# Engineering a nanobody against a TetR family regulator

The target is a bacterial TetR family transcriptional regulator.

Target sequence: MGVLADTARTRLQQAAVDLFGERGFDSTTAAEIAARAGVTERTFFRHFADKREVLFDGQAVLLEALLAAIDDIPPDAPPLGTLFRAFRSVCPLLDANRPFSEPRQAVISATPALQERELAKTAALAAALAQALRARGVPDDRAAFAAQIGMAVFAHVTVDWLEKSEPGLTDRLDRAEQDLKTLL

Starting nanobody, numbered sequentially along its chain: QVQLVESGGGLVQAGGSLRLSCAASGFTGFPNAMGWYRQAPGKEREFVAAINVQFGTTYYADSVKGRFTISRDNAKNTVYLQMNSLKPEDTAVYYCAVRVISTGGLLRLIDYWGQGTQVTVSS

Modelled complex:
Amino acid sequence: MGVLADTARTRLQQAAVDLFGERGFDSTTAAEIAARAGVTERTFFRHFADKREVLFDGQAVLLEALLAAIDDIPPDAPPLGTLFRAFRSVCPLLDANRPFSEPRQAVISATPALQERELAKTAALAAALAQALRARGVPDDRAAFAAQIGMAVFAHVTVDWLEKSEPGLTDRLDRAEQDLKTLL
Amino acid sequence: QVQLVESGGGLVQAGGSLRLSCAASGFTGFPNAMGWYRQAPGKEREFVAAINVQFGTTYYADSVKGRFTISRDNAKNTVYLQMNSLKPEDTAVYYCAVRVISTGGLLRLIDYWGQGTQVTVSS
């Protein structure tokens, strides 16, 4: 017995990105997003608390993928190097999702309230990575420091990649890790 | 269409061995994990074993550790369960499961299940 994929959520997300790009975030309502996606407004709110959250509900899956990568790395590996290996491991996933992520990023970059939400989500992800490093025996201060640096670099590289076609994301991460080493 | 095709089930005497296989095809996105669950009559479906697709890390239920081995053919999206030292309490329908990270929107985990294959261990 198989489980069919639920596409209503995906249709809502795509509709939201399209409408926000066409009319702006403030000028678009949840009802309009629902209509474009071919569902009711009630269905929209079953999936998302508000129109803003339609753009931010994927971080738990990304975190799960990063944690799986960290779990595969020897526990005595350097904390920041561990995070860069994890970031590289999700590059194929991020590449495949670029057609959605690129227009999503453009909407966020144009909308101050969404930028603030993106920063909060980035901070939450950094905190989760710090906890993962602590669970591996990394001292509290070093775990927080490595996670904050790693996540800041990853976020910057990803945004720059989505705004510019080349070089690819893996190359950007490799260059950023090397640059970080030379700054020390 | 997503398809999970299990094979290798059957009747075996206690102490014997079976090898289950599951070929997965037709999904879009990234396979994240593959594994096996089982359901005995009158019981809830329970976890048996799983393997992380990218890293090969394996996980086992306590009741099968040391007796069962999960492995994977990366090139073919096929997962195997080698079952040794089988006991009557291993009798169940064994289901293949694949967890996929879906793309095309915000990332999402989707679980797919096979139809199941019967394993019967006689005394």

All structures and changes in binding described here are computational predictions, with none measured in the laboratory.

## CDR1 and the tip of CDR3

The starting nanobody is the first reference, the best design so far, against which a mutant is judged. Phe30Arg alters a CDR1 residue whose ring rests on target Pro92, Leu93 and Ala96. Predicted affinity falls sharply, and the mutant cannot be placed reliably on the target. These three target residues form a nonpolar patch, which probably offers nothing to repay the cost of stripping water from a charged arginine.

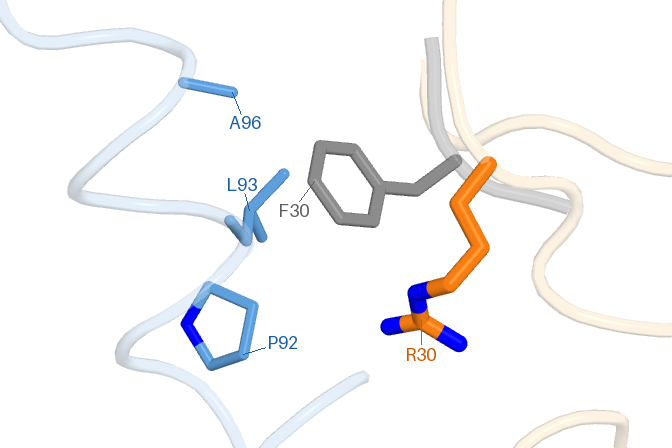
Phe30Arg is overlaid on the reference pose by target Pro92, Leu93 and Ala96, with the old side chain gray, the new one orange and target residues blue. Only one of the repeated predictions is pictured each time, with dashes for its possible hydrogen bonds; some don't hold up in repeat predictions, and the text doesn't count them.

In CDR3, Thr103Ser removes a methyl group from a threonine that lies against target Asn97. The result is a large fall in predicted affinity, with no dependable model of the complex. The methyl group may supply useful packing, and threonine's branched side chain may also restrain the loop more than serine can.

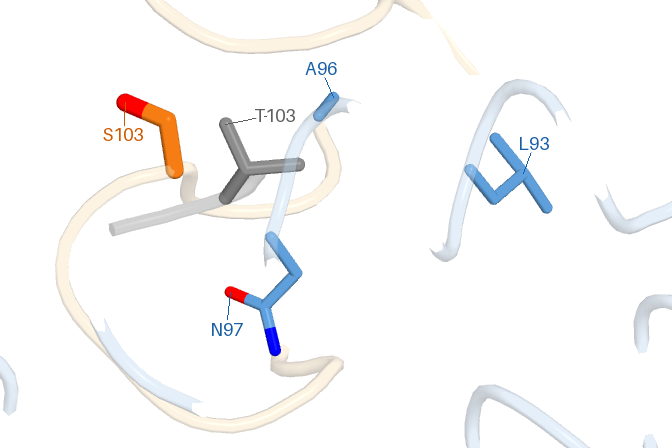
Thr103Ser is shown with target Leu93, Ala96 and Asn97.

Leu106Pro replaces a CDR3 leucine that touches target Gln13, Leu55, Phe56, Asp57 and Phe100, and whose backbone forms a hydrogen bond with Gln13. Predicted affinity rises, and this mutant becomes the reference. Proline stays against Gln13, Asp57 and Phe100 but gives up the other contacts, including the hydrogen bond, so contacts alone do not explain the gain. One possibility is that its ring, which restricts backbone rotation, holds the loop in a shape suited to the target.

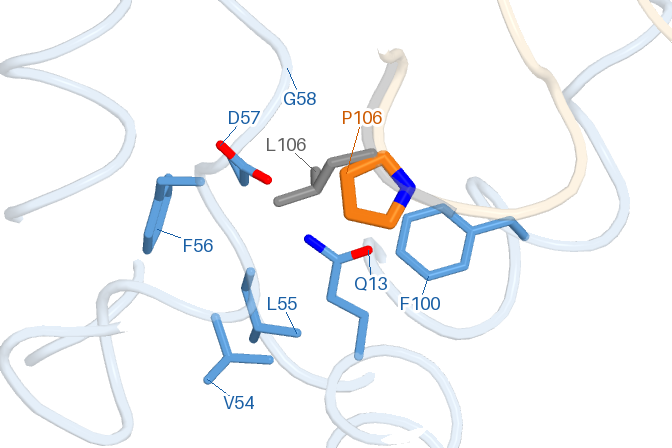
Leu106Pro is shown among target residues including Gln13, Leu55, Phe56, Asp57 and Phe100.

With Pro106 in place, the binder's Thr103 touches target Ala96 as well as Asn97, and Thr103Tyr puts an aromatic ring there. Predicted affinity falls. Tyrosine meets the same two residues, so its extra bulk gains no new partner. Since both a smaller and a larger side chain do worse, the position seems to suit the compact, branched shape of threonine, which is retained.

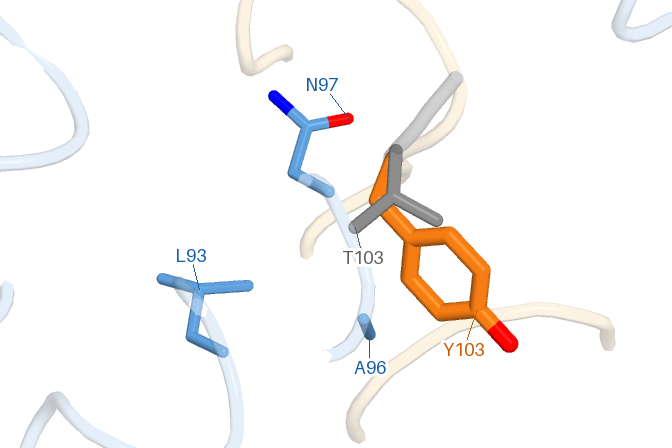
Thr103Tyr appears beside target Leu93, Ala96 and Asn97.

## Contacts across the three loops

Phe55His changes a CDR2 ring that sits against target Ala68, Ala69, Asp72 and Ser89. Predicted affinity drops steeply, and no convincing bound arrangement emerges. Histidine could in principle form a hydrogen bond with the aspartate or serine, but it is smaller and more polar than phenylalanine and probably covers the two alanines less well.

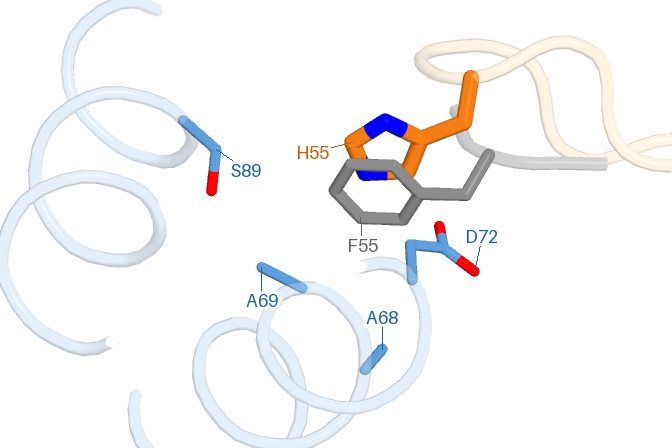
Phe55His is drawn with target Ala68, Ala69, Asp72 and Ser89.

Gly105Gln adds a side chain to a CDR3 residue that forms a backbone hydrogen bond with target Asn97. A large fall in predicted affinity follows, leaving the binder's position uncertain. Glycine fits tight spaces and adopts backbone angles that strain other residues, so glutamine may crowd the site or distort the turn that presents this bond.

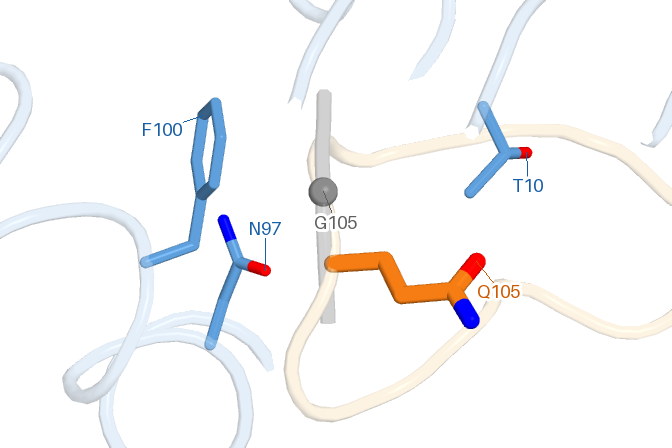
Gly105Gln is shown near target Thr10, Asn97 and Phe100.

Back in CDR1, Phe30Leu puts an aliphatic side chain in place of the ring that spans target Pro92, Leu93 and Ala96. This mutation lowers predicted affinity. Leucine keeps only the contact with Leu93, which suggests that being hydrophobic is not enough here and that the breadth of the ring matters too.

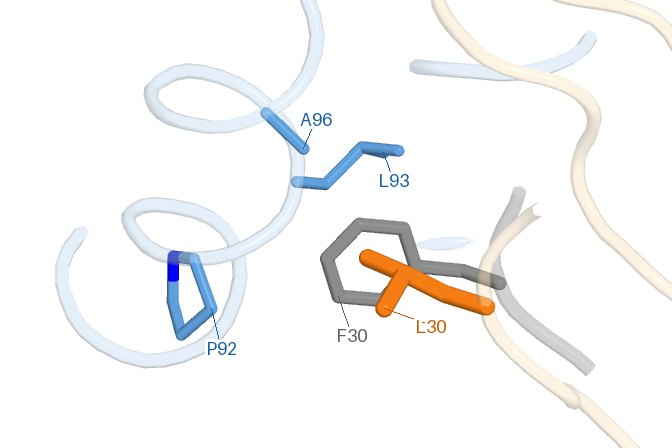
Phe30Leu appears with target Pro92, Leu93 and Ala96.

Phe30Ala reduces the side chain over that same patch to a methyl group. Predicted affinity falls a long way, and the complex is no longer modelled with confidence. The series now has a consistent interpretation: phenylalanine covers the patch, leucine covers part of it, alanine is probably too short, and arginine brings unsuitable chemistry. Phe30 stays.

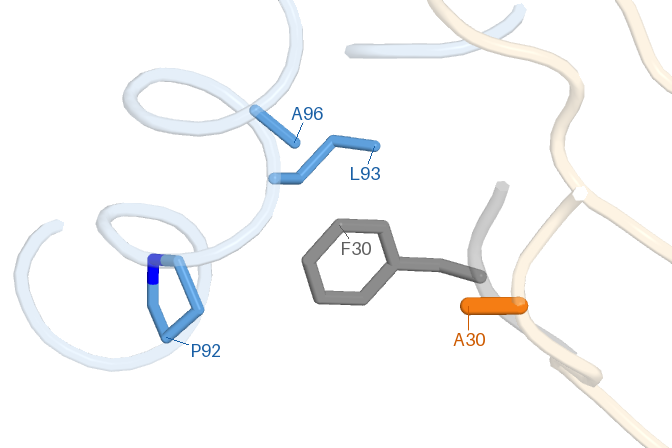
Phe30Ala is drawn beside target Pro92, Leu93 and Ala96.

In CDR2, Gln54Val replaces a glutamine that forms a hydrogen bond with the backbone of target Ser89. The fall in predicted affinity is large, and no reliable binding geometry is found. Valine's short hydrocarbon side chain cannot make that bond, and its loss is a likely cause, although branching near the backbone could also disturb the loop.

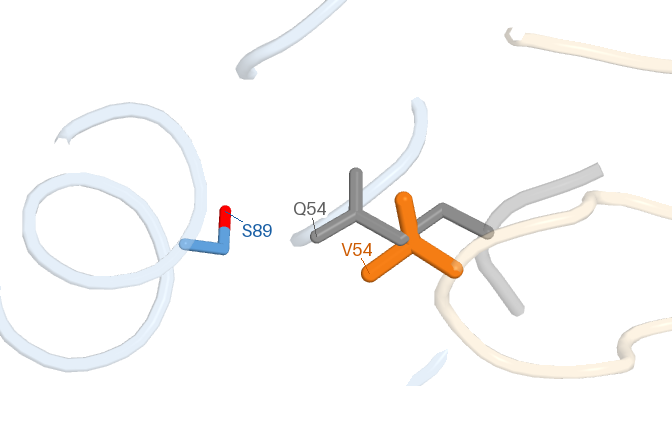
Gln54Val is shown with target Ser89.

## The CDR3 leucines at target Val61

Leu109Arg exchanges a binder leucine that touches target Val61 for a long, positively charged side chain. Predicted affinity falls heavily, and the mutant has no well-defined place on the target. Although the acidic target residue Glu64 is nearby, any attraction to it apparently fails to make up for the loss of a hydrophobic partner for Val61.

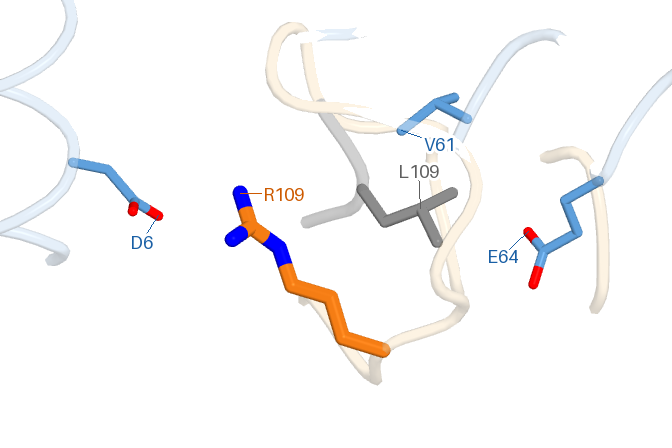
Leu109Arg is overlaid on the reference pose near target Asp6, Val61 and Glu64.

The binder's Leu107 nestles among target Val61, Leu62, Leu93 and Asn97, and Leu107Tyr enlarges it. Here predicted affinity falls. Tyrosine keeps all those neighbours and also reaches target Gly58 and Leu94, so touching more residues need not mean a better fit. Its rigid ring may crowd the pocket, or its hydroxyl may be costly to bury.

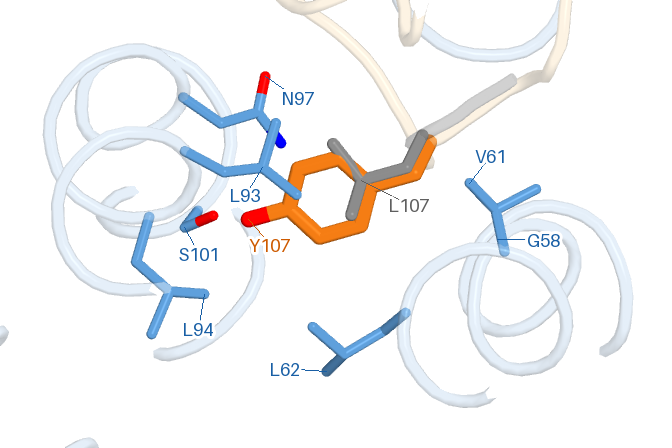
Leu107Tyr is shown among target residues including Gly58, Val61, Leu62, Leu93, Leu94 and Asn97.

Leu107Val shortens the side chain in the same pocket by one carbon. Predicted affinity falls sharply, with no trustworthy structure to inspect. Valine probably cannot reach deep enough to fill the space. Taken with the tyrosine mutant, this points to a pocket matched to the size and shape of leucine. The reference still carries only Leu106Pro.

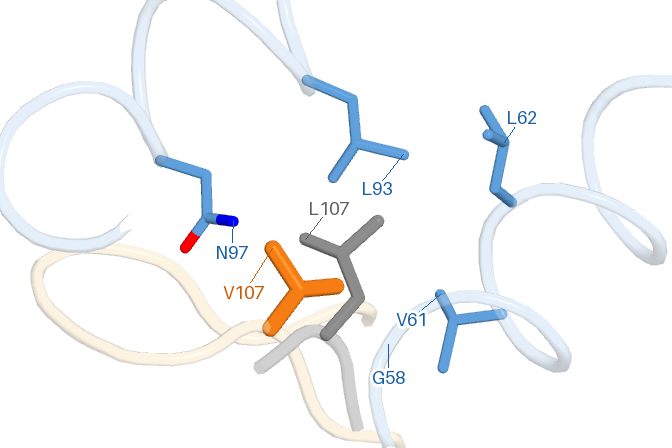
Leu107Val appears with target Gly58, Val61, Leu62, Leu93 and Asn97.

## The surface around target Glu64

Asn32Phe changes a CDR1 asparagine that makes no consistent contact with the target. Predicted affinity rises, and the mutation joins Leu106Pro in the reference. The new ring lies against target Glu64, Ala65 and Ala68, where the small alanines plausibly leave room for a broad nonpolar group. Hydrogen bonds also appear between binder Thr57 and target Asp72, and between binder Tyr59 and target Asp71, so some of the gain may come from CDR2 settling differently.

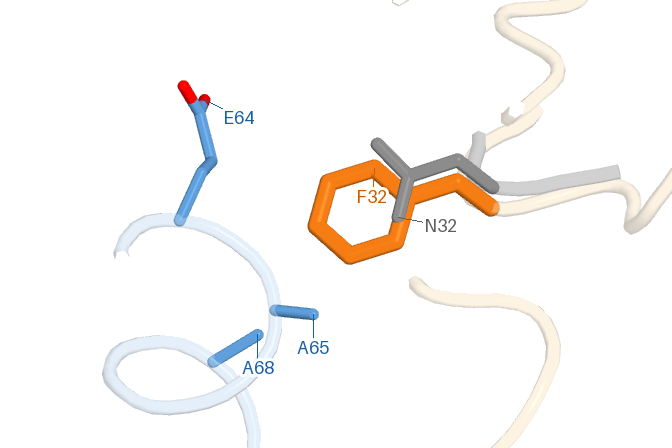
Asn32Phe is drawn with target Glu64, Ala65 and Ala68.

Leu109Phe places an aromatic ring at the CDR3 position where leucine meets target Val61. The outcome is a rise in predicted affinity, making this mutant the new reference. Phenylalanine keeps Val61 and extends to target Glu64. Elsewhere, binder Arg108 gains a hydrogen bond to target Thr10, while the bond from binder Thr57 to target Asp72 is lost. Unlike arginine at position 109, the ring adds reach while staying nonpolar, which may account for the benefit.

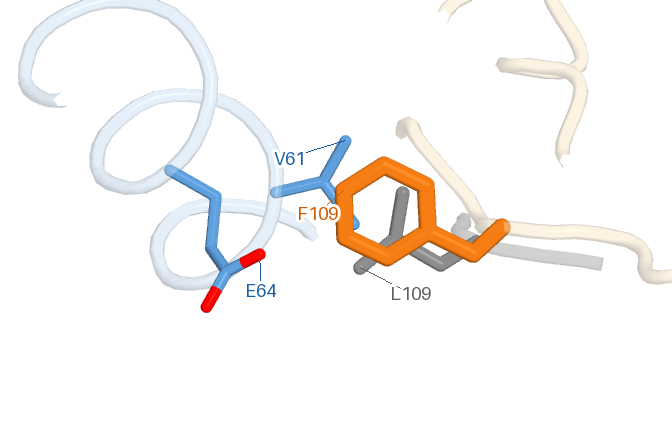
Leu109Phe is shown beside target Val61 and Glu64.

Ala33Arg introduces a positive charge in CDR1, at an alanine with no lasting target contact. Predicted affinity is essentially unchanged, and the mutation is not carried forward. Binder Arg33 and Arg99 both form salt bridges with target Glu64, but binder Arg108 loses its bond to target Thr10. That loss, together with the cost of drawing charged groups out of water, may cancel what the bridges add.

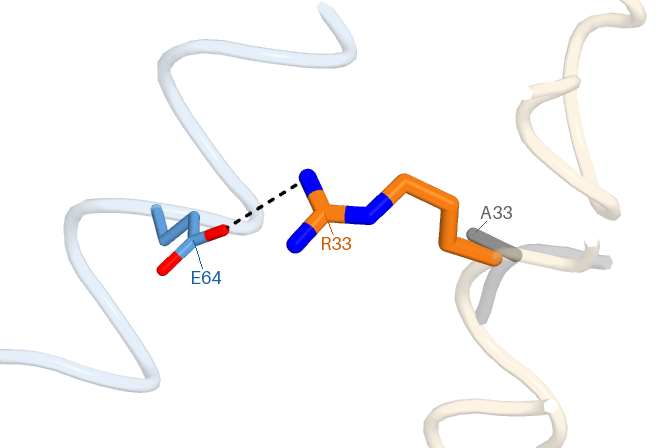
Ala33Arg appears with target Glu64.

## The assembled interface

The best design combines Asn32Phe, Leu106Pro and Leu109Phe. Its predicted affinity is far above that of the starting nanobody, and its interface is modelled with confidence.

Final sequence: QVQLVESGGGLVQAGGSLRLSCAASGFTGFPFAMGWYRQAPGKEREFVAAINVQFGTTYYADSVKGRFTISRDNAKNTVYLQMNSLKPEDTAVYYCAVRVISTGGPLRFIDYWGQGTQVTVSS

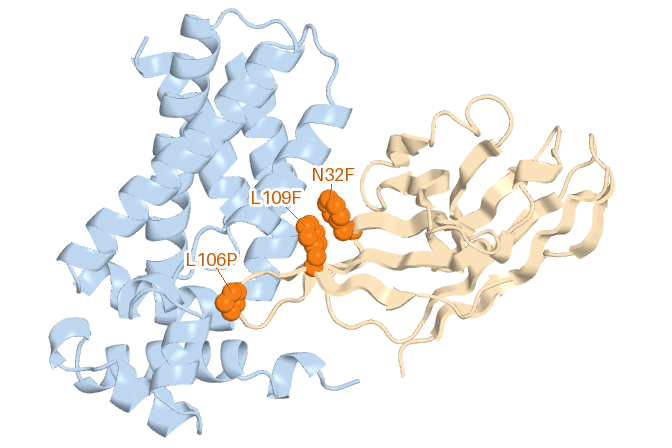
The whole final complex is shown with the target pale blue, the binder pale orange and the side chains that differ from the start as orange spheres.

For this target, the predictions favor a binder with closely fitted hydrophobic side chains. Phenylalanine is the preferred residue among those tried at binder position 30, over target Pro92, Leu93 and Ala96, and at positions 32, 55 and 109, along the target stretch from Val61 to Asp72. Leucine suits position 107, in the pocket lined by target Val61, Leu62 and Leu93.

Around these contacts, the predictions favor keeping the binder's Gln54 for its hydrogen bond to the target backbone, and a CDR3 tip with Thr103, Gly105 and Pro106, where the backbones of Gly104 and Gly105 bond to target Asn97. They argue against shrinking the side chains at binder positions 30, 103 and 107, adding bulk at 103, 105 and 107, or placing charged or more polar groups at 30, 55 and 109. Added salt bridges to target Glu64 bring no predicted advantage in the one mutant that forms them.